The target is a response regulator from Fulvivirga, possibly just one domain of the full protein.

Target sequence: MASKILVYDDDSDILEICKYILESRGYEVFTRQTCGQVLDDLKEVRPDAVIMDNWIPTIGGVRATQLIKQDEEFFKTPVLLFTASKNAQALAIEGGADDYMEKPFSLKAMEEAVKRLLSASN

Starting binder, a 71-residue minibinder: DERARLRRLVRLAIRRFRSSRGASPKRRLQSLEVVAMIAELVEEYADDPDADPQTRRLFRRLLRLLERALR

Backbone model:
Amino acid sequence: MASKILVYDDDSDILEICKYILESRGYEVFTRQTCGQVLDDLKEVRPDAVIMDNWIPTIGGVRATQLIKQDEEFFKTPVLLFTASKNAQALAIEGGADDYMEKPFSLKAMEEAVKRLLSASN
Amino acid sequence: DERARLRRLVRLAIRRFRSSRGASPKRRLQSLEVVAMIAELVEEYADDPDADPQTRRLFRRLLRLLERALR
């Protein structure tokens, strides 16, 4: 019954730390280093929320988010966009992301954002 | 063991910081993110009032080591 979180980042150490923290909070966590297969990933995992790094190969987080939000099956899946760009809000709007966070981010802020995403989808 | 895991993470943070010199702008930002995340995690454990005193002292020492390495 644990909520499923799918995390995209091309840095395996960042993924390991995110997975460690989110799992310690009771989530079931899945990680990917590329996003070109995002819809296949969603079909496989069926996540309750997606954390998407904007700067991730091969198509980028904005485009991957657009694919999720245009899909008939998965358009309601909440997406949190992480970006080092100072225009994070504009990128989130362009992709249709449900929320955004600027890097570097605190682990506490990430946990709170995930809780908000999951609560809003109820 | 939680102590061993946190020691490994601190060593990872130091390695990422040192190797970021001369790295691409993207790789440098990722390394700073790793360092920041690990520092936050170690700080949380160092301030945990429910942890035994030896564990708290270890985490404070690791945090100071990380801060010194980042100078």

The target's site has an acidic patch (Asp10, Asp11, Asp13, Glu16), a nonpolar helix face (Ile14, Ile17, Tyr20, Ile21) and a stretch from Lys103 to Lys108. The binder meets it with its first two helices. All structures and effects described here are computed predictions, not measurements. Each variant is compared with the template, the best design so far, and mutations always refer to the binder.

## Variant 1

Arg8Leu/Leu12Val/Arg16Lys gives much lower predicted affinity. In the template, these helix 1 positions face the target's acidic patch: Arg8 forms a salt bridge with Glu16, Leu12 rests on Asp13, and Arg16 bridges Asp11 and Asp13. The variant cannot be placed reliably on the target. Lost charge pairing is a plausible cause, though the three mutations cannot be separated.

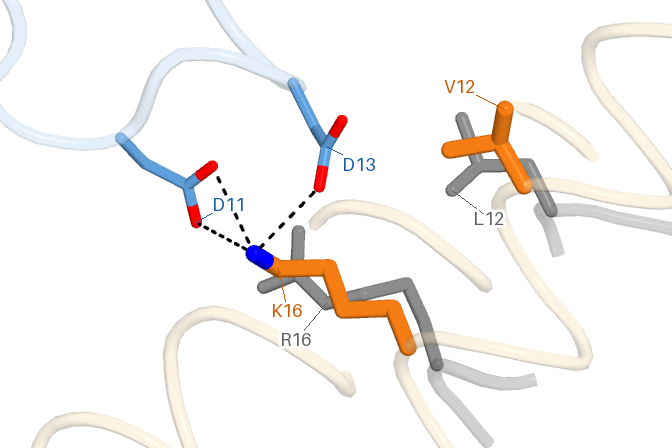
Arg16Lys and Leu12Val near target Asp11 and Asp13, with old side chains gray, new ones orange and target residues blue. These views use one predicted model apiece and draw its polar contacts as dashes; the text goes by what most predictions agree on, which may be fewer bonds.

## Variant 2

With Arg5His/Leu29Phe/Glu33Ile, predicted affinity is essentially unchanged. His5 lies against target Tyr20 as the arginine does. On helix 2, Phe29 covers target Ala84, Lys103 and Pro104, whereas leucine only grazes Ala84. Ile33 keeps most of the glutamate's packing but cannot hydrogen-bond to the target's Phe105 backbone. Gains and losses may cancel, and the template stays.

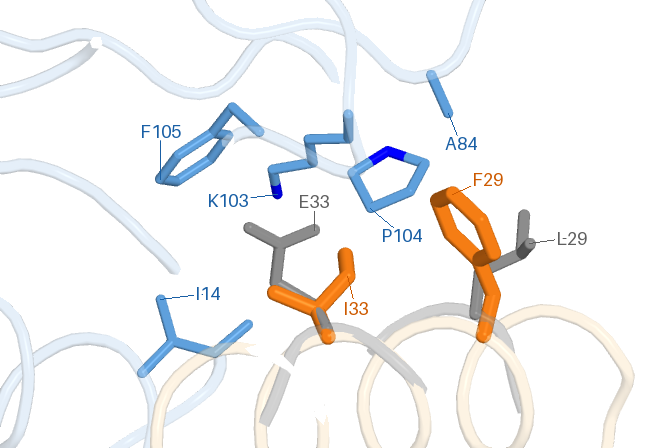
Glu33Ile and Leu29Phe beside target Ile14, Ala84 and Lys103 to Phe105.

## Variant 3

Predicted affinity is lower for Arg27Gln/Leu29Gln/Glu44Val. Two salt bridges disappear, from binder Arg27 to target Asp11 and from binder Glu44 to target Arg25. Neither neutral replacement finds a lasting partner, and Gln29 only brushes the target, so there seems to be little to offset the loss.

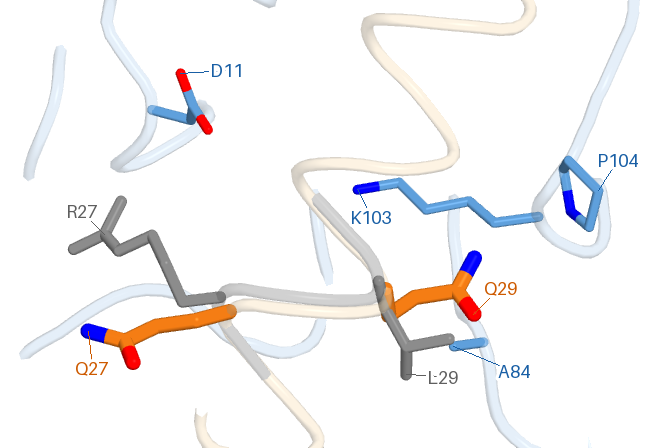
Leu29Gln and Arg27Gln with target Asp11, Ala84, Lys103 and Pro104.

## Variant 4

Arg8Asn/Leu12Tyr/Lys26Val/Arg27Lys lowers predicted affinity sharply, and no dependable binding mode emerges. The template's Lys26, on helix 2, pairs with target Asp10, lies against Trp55 and hydrogen-bonds to its backbone. Valine has neither the reach nor the charge for this. Position 8 also loses its charge, so weaker pairing with the acidic patch is a likely explanation.

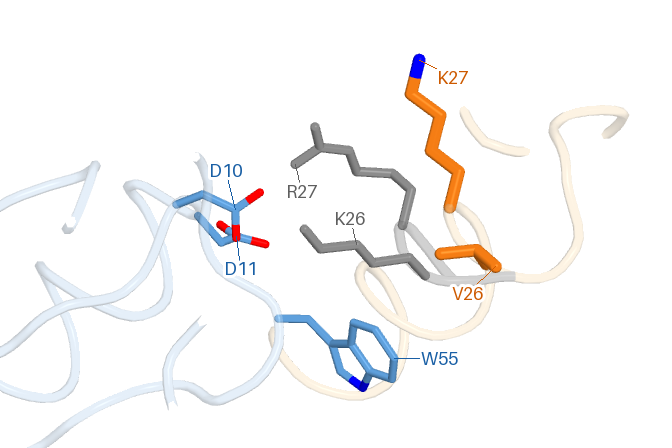
Lys26Val and Arg27Lys near target Asp10, Asp11 and Trp55.

## Variant 5

The single mutation Tyr45Leu, on helix 2, gives lower predicted affinity. Leucine still touches target Tyr20 but has no hydroxyl to hydrogen-bond with it. Helix 1 gains contacts, while the distant binder residues Lys26 and Arg27 lose their salt bridges to target Asp10 and Asp11. In this arrangement, the tyrosine may help set how the whole binder sits.

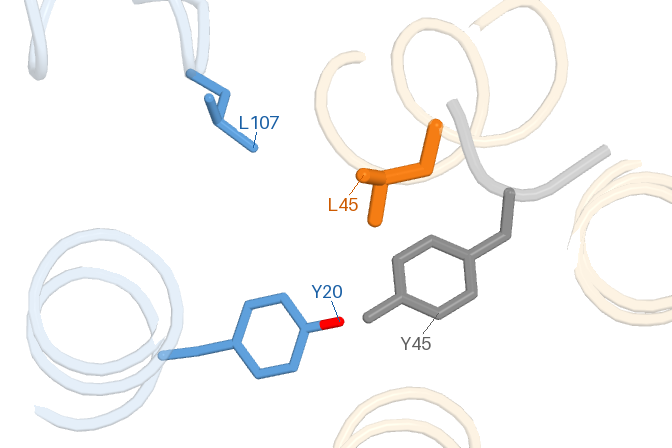
Tyr45Leu with target Tyr20 and Leu107.

## Variant 6

For Glu40Met/Leu41Tyr/Glu44Gln, predicted affinity is lower. Tyr41 adds a hydrogen bond to target Tyr20 and packing on Ile21 and Leu107. However, the template's Glu40 hydrogen-bonds to the backbone of target Leu107 and Lys108, which Met40 does not, and Gln44 gives up the Arg25 salt bridge. These polar losses may outweigh the extra packing.

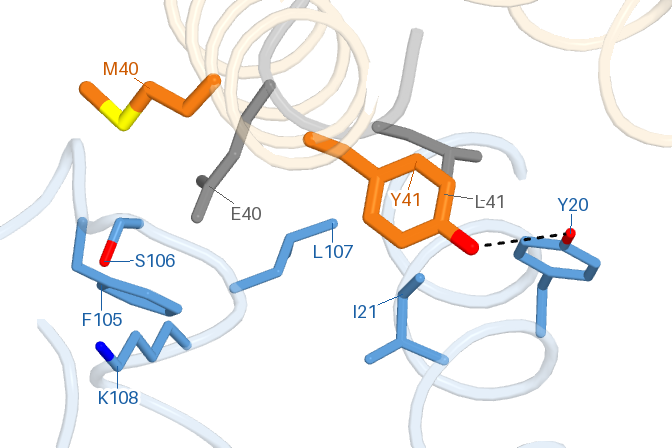
Glu40Met and Leu41Tyr with target Tyr20, Ile21 and Phe105 to Lys108.

## Variant 7

Lys26Arg/Glu33Ile/Met37Ser/Glu40Met leaves predicted affinity about level. Arg26 loses the salt bridge to target Asp10, and Met40 again lacks the backbone bonds. Ser37 gives up the methionine's packing on target Ile14, Ile17 and Leu107, but makes the hydrogen bond to the Phe105 backbone that Ile33 cannot. This bond and new helix 1 contacts may compensate. The template is retained.

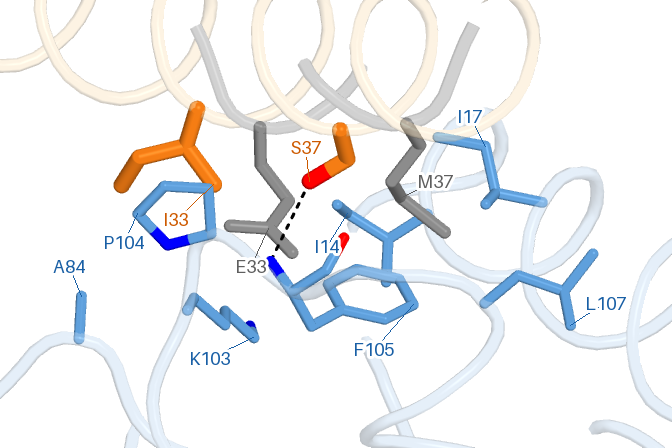
Glu33Ile and Met37Ser among target Ile14, Ile17, Lys103 to Phe105 and Leu107.

## Variant 8

Arg16Ile alone makes predicted affinity much lower, and the binder's placement becomes uncertain. Arginine's broad, positively charged tip engages target Asp11 and Asp13 together, while isoleucine offers them only a short hydrocarbon. With nothing else changed, this is direct evidence that the predicted complex depends on Arg16.

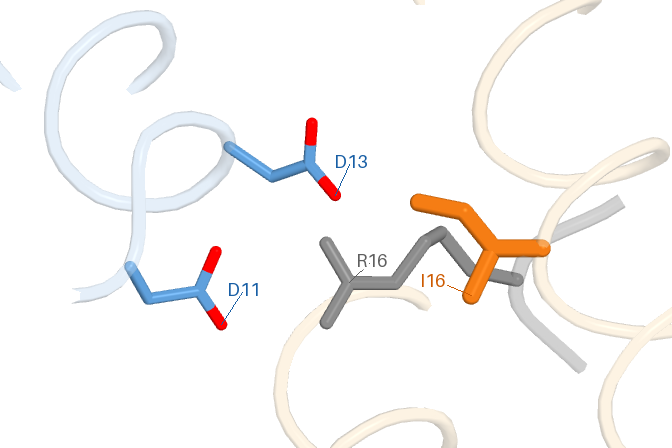
Arg16Ile next to target Asp11 and Asp13.

## Variant 9

Predicted affinity falls steeply with Arg8Lys/Arg16Val/Glu33Phe. Lys8 keeps the charge but not the salt bridge to target Glu16, and Val16 merely leans on Asp13. Phe33 touches the same target residues as the glutamate, without its backbone hydrogen bond. Given variant 8, losing Arg16 probably explains much of the drop.

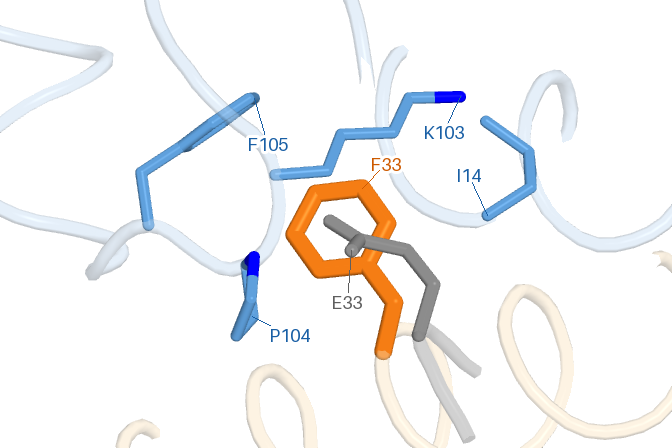
Glu33Phe against target Ile14 and Lys103 to Phe105.

## Variant 10

Arg5Glu/Lys26Ile/Glu40Leu/Glu44Arg has lower predicted affinity. Glu5 stays on target Tyr20, but Ile26 loses hold of Asp10 and Trp55. Leu40 swaps backbone hydrogen bonds for packing on target Phe105 and Ser106. Arg44 puts a positive charge where glutamate paired with target Arg25, and finds no steady partner. Any of these losses could contribute.

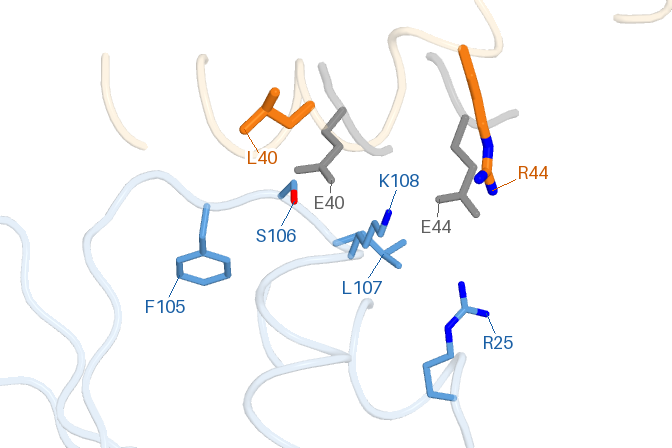
Glu40Leu and Glu44Arg with target Arg25 and Phe105 to Lys108.

## Variant 11

On its own, Glu40Lys lowers predicted affinity. Target Leu107 and Lys108 lie at the start of a helix, where exposed backbone NH groups typically welcome a carboxylate. Lysine cannot accept their hydrogen bonds and instead lies along target Pro104 to Ser106. Binder Arg27 also loses its salt bridge to Asp11, suggesting that the effect spreads across the interface.

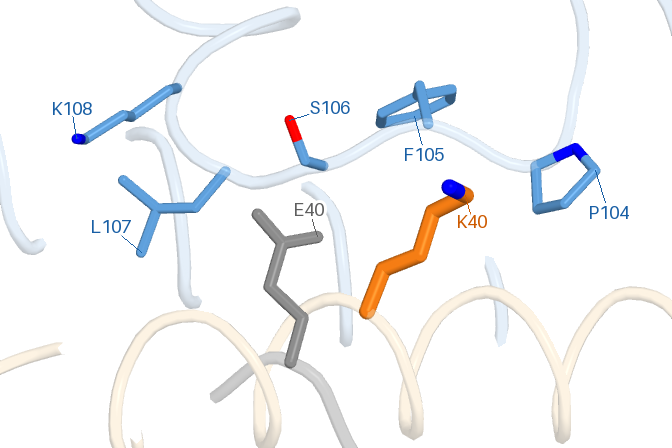
Glu40Lys beside target Pro104 to Lys108.

## Variant 12

Lys26Ala/Met37Leu/Glu40Val gives far lower predicted affinity and no trustworthy model of the complex. Alanine and valine cannot make the polar bonds of Lys26 and Glu40, at opposite ends of the site. Variant 7 tolerates losing those bonds, so they are not the whole explanation; branched Leu37 may also fit poorly near target Phe105.

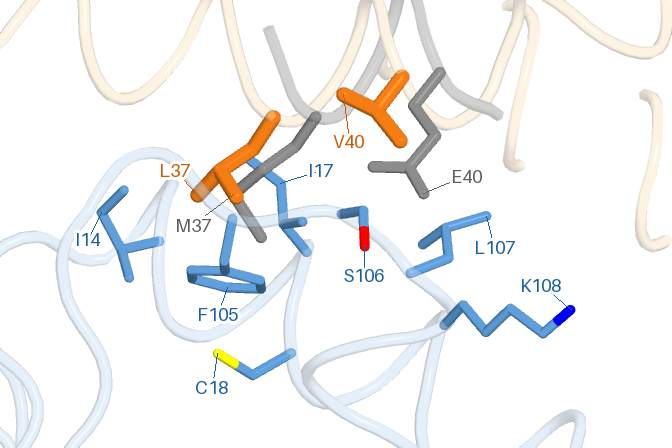
Met37Leu and Glu40Val with target Ile14, Ile17 and Phe105 to Lys108.

## Variant 13

With Glu2Val, near the start of helix 1, predicted affinity is higher. Glutamate's hydrogen bond to target Tyr20 goes, and valine makes only glancing contact, so the contacts do not explain the gain. Removing a negative charge may help against an acidic surface. This variant becomes the template.

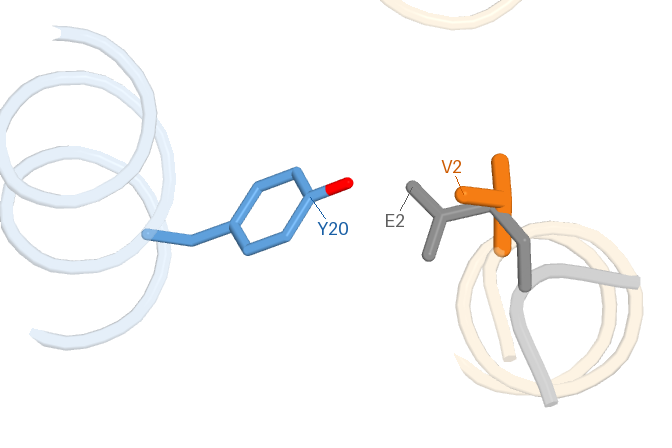
Glu2Val near target Tyr20.

## Variant 14

Arg5Trp/Met37Thr/Arg64Asp raises predicted affinity. The large indole of Trp5 covers target Ile17 as well as Tyr20. Thr37 touches only Phe105, where methionine also reaches Ile17 and Leu107, and position 64, on helix 3, has no steady target contact before or after.

The binder shifts, bringing its Leu9 onto target Ile17 and its Ala36 onto Pro104. In the new arrangement, Glu44 rather than Glu40 bonds to the backbone of target Leu107 and Lys108. All three mutations are carried forward.

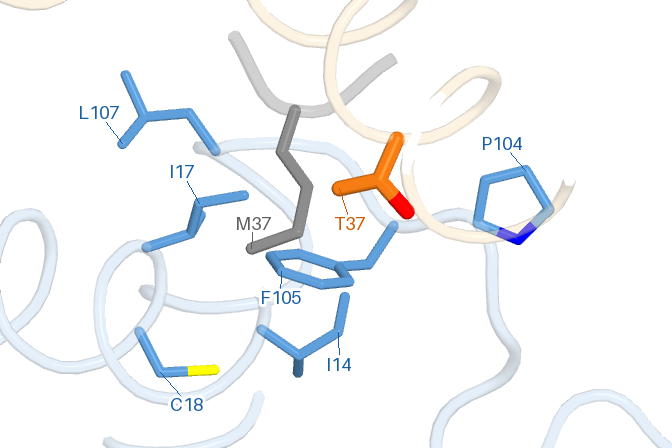
Met37Thr among target Ile14, Ile17, Pro104, Phe105 and Leu107.

## Variant 15

Predicted affinity is much lower for Ala13Gly/Glu40Pro/Leu41Ile. Position 13 has no steady target contact either way. Pro40 loses the glutamate's packing on target Ser106, and Ile41 keeps Leu107 but loses Ile21. These changes look modest for such a drop. Glycine and proline both tend to destabilize helices, so the cost may lie in the binder's own fold.

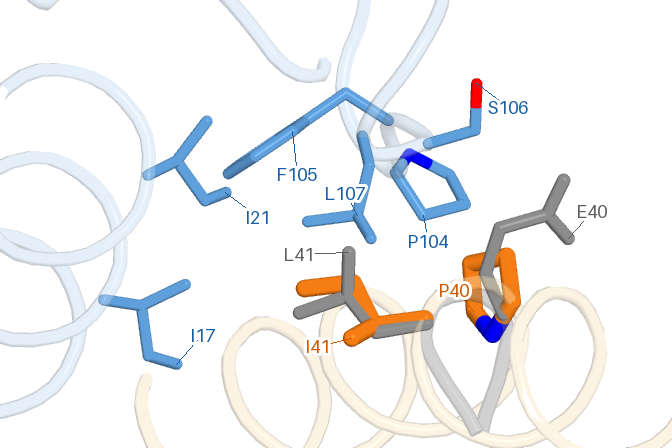
Leu41Ile and Glu40Pro with target Ile17, Ile21 and Pro104 to Leu107.

## Variant 16

The reversion Thr37Met gives lower predicted affinity. Methionine touches more of the target, adding Ile14, Lys103 and Pro104 to Phe105, but binder Glu40 loses contact with Ser106. This isolates threonine as the preferred residue in this template, perhaps because a compact side chain lets helix 2 sit closer.

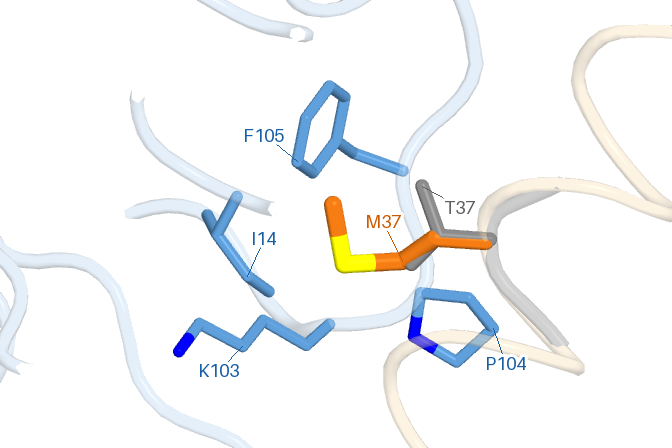
Thr37Met against target Ile14 and Lys103 to Phe105.

## Variant 17

Leu12Glu/Arg16Lys/Glu40Phe/Glu44Lys makes predicted affinity far lower, with no reliably placed binder. Glu12 would bring a negative charge next to target Asp13, Arg16 is again replaced, and bulky Phe40 takes the spot beside Ser106. Lys44 cannot accept the backbone hydrogen bonds from target Leu107 and Lys108. Both ends of the interface are probably disturbed.

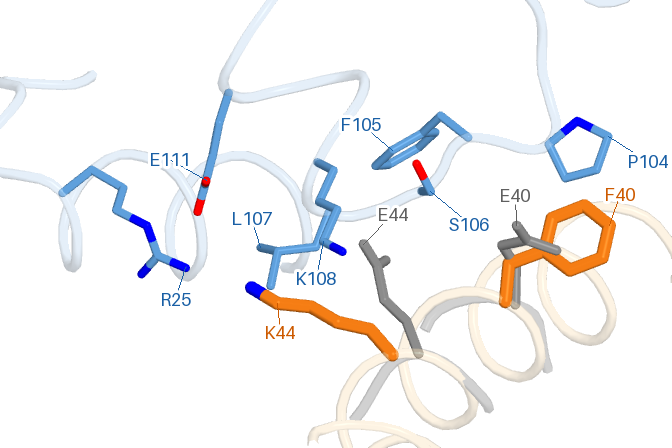
Glu44Lys and Glu40Phe, laid onto the earlier design's pose, with target Arg25, Pro104 to Lys108 and Glu111.

## Variant 18

For Leu9Met/Ala36Gln/Leu41Ile/Tyr45Leu, predicted affinity is higher. Met9 and Gln36 keep their predecessors' partners, target Ile17 and Pro104. Ile41 trades Ile21 for Ser106 while staying on Leu107. Elsewhere, binder Glu33 gains a salt bridge to target Lys103, and Val34 and Ile38 add packing.

Unlike in variant 5, the template's Tyr45 packs on target Leu107 and has no bond to Tyr20 to lose, which may be why leucine is now tolerated. No single mutation can be credited, and all four enter the template.

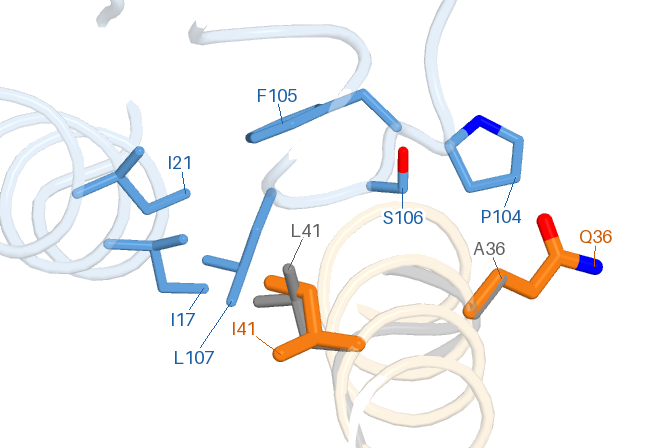
Leu41Ile and Ala36Gln with target Ile17, Ile21 and Pro104 to Leu107.

## Variant 19

Ala23Gln/Ile38Leu/Glu40Ile yields higher predicted affinity. Loop position 23 has no lasting target contact, and Leu38 stays on target Ile17. Ile40 adds Pro104 to the glutamate's contacts with Phe105 and Ser106. With Glu44 holding the target backbone, position 40 seems free to be nonpolar. Binder Trp5 also gains a hydrogen bond to Glu16, while the Glu33 salt bridge is lost. The three mutations are kept together.

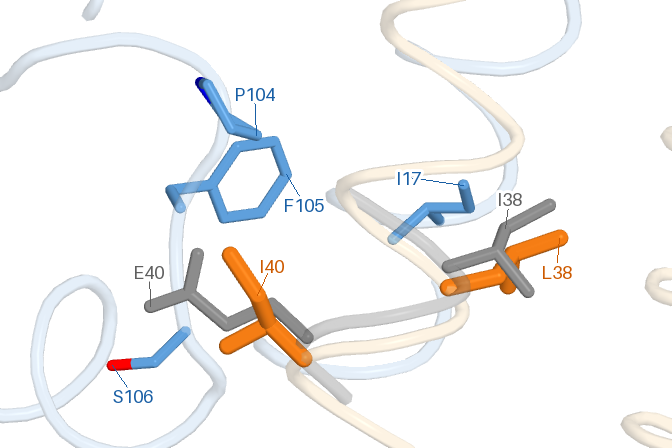
Glu40Ile and Ile38Leu with target Ile17 and Pro104 to Ser106.

## What the target wants

Variant 19 is the best design overall, combining the mutations of variants 13, 14, 18 and 19. Its interface is modelled confidently, and its predicted affinity is much higher than the starting binder's.

Final sequence: DVRAWLRRMVRLAIRRFRSSRGQSPKRRLQSLEVVQTLAIIVEELADDPDADPQTRRLFRRLLDLLERALR

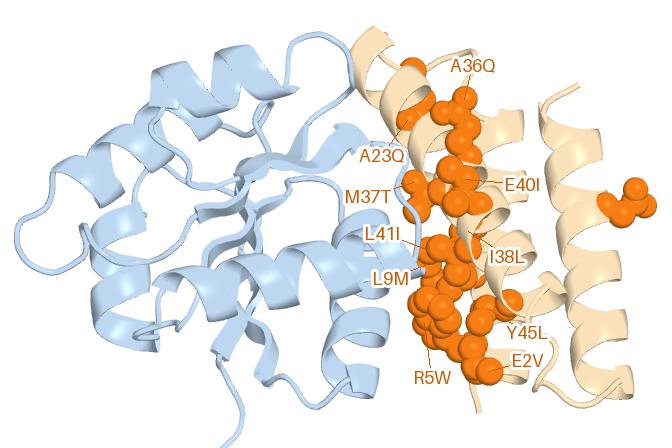
The final complex, with the target pale blue, the binder pale orange and side chains that differ from the start as orange spheres.

The predictions favor long, positively charged side chains facing the acidic patch. Binder Arg16, bridging target Asp11 and Asp13, has the clearest support: every variant replacing it fares far worse, even with lysine. Arg8 pairs with target Glu16 and Lys26 with Asp10, though neither is tested alone, and Gln30 adds a hydrogen bond to Asp10.

Over target Ile14, Ile17 and Tyr20, the favored design uses nonpolar and aromatic residues: Val2, Trp5, Met9, Val34 and Leu38. Against target Phe105, compact Thr37 is preferred to methionine despite touching less.

At the backbone of target Leu107 and Lys108, the predictions favor a glutamate, supplied by binder position 40 at first and by position 44 after the shift. With that in place, Ile40, Ile41 and Leu45 can line target Pro104 to Leu107.

The predictions argue against stripping positive charge from the residues facing the acidic patch, turning the backbone-binding glutamate into lysine and, more tentatively, putting glycine or proline into the binder's helices.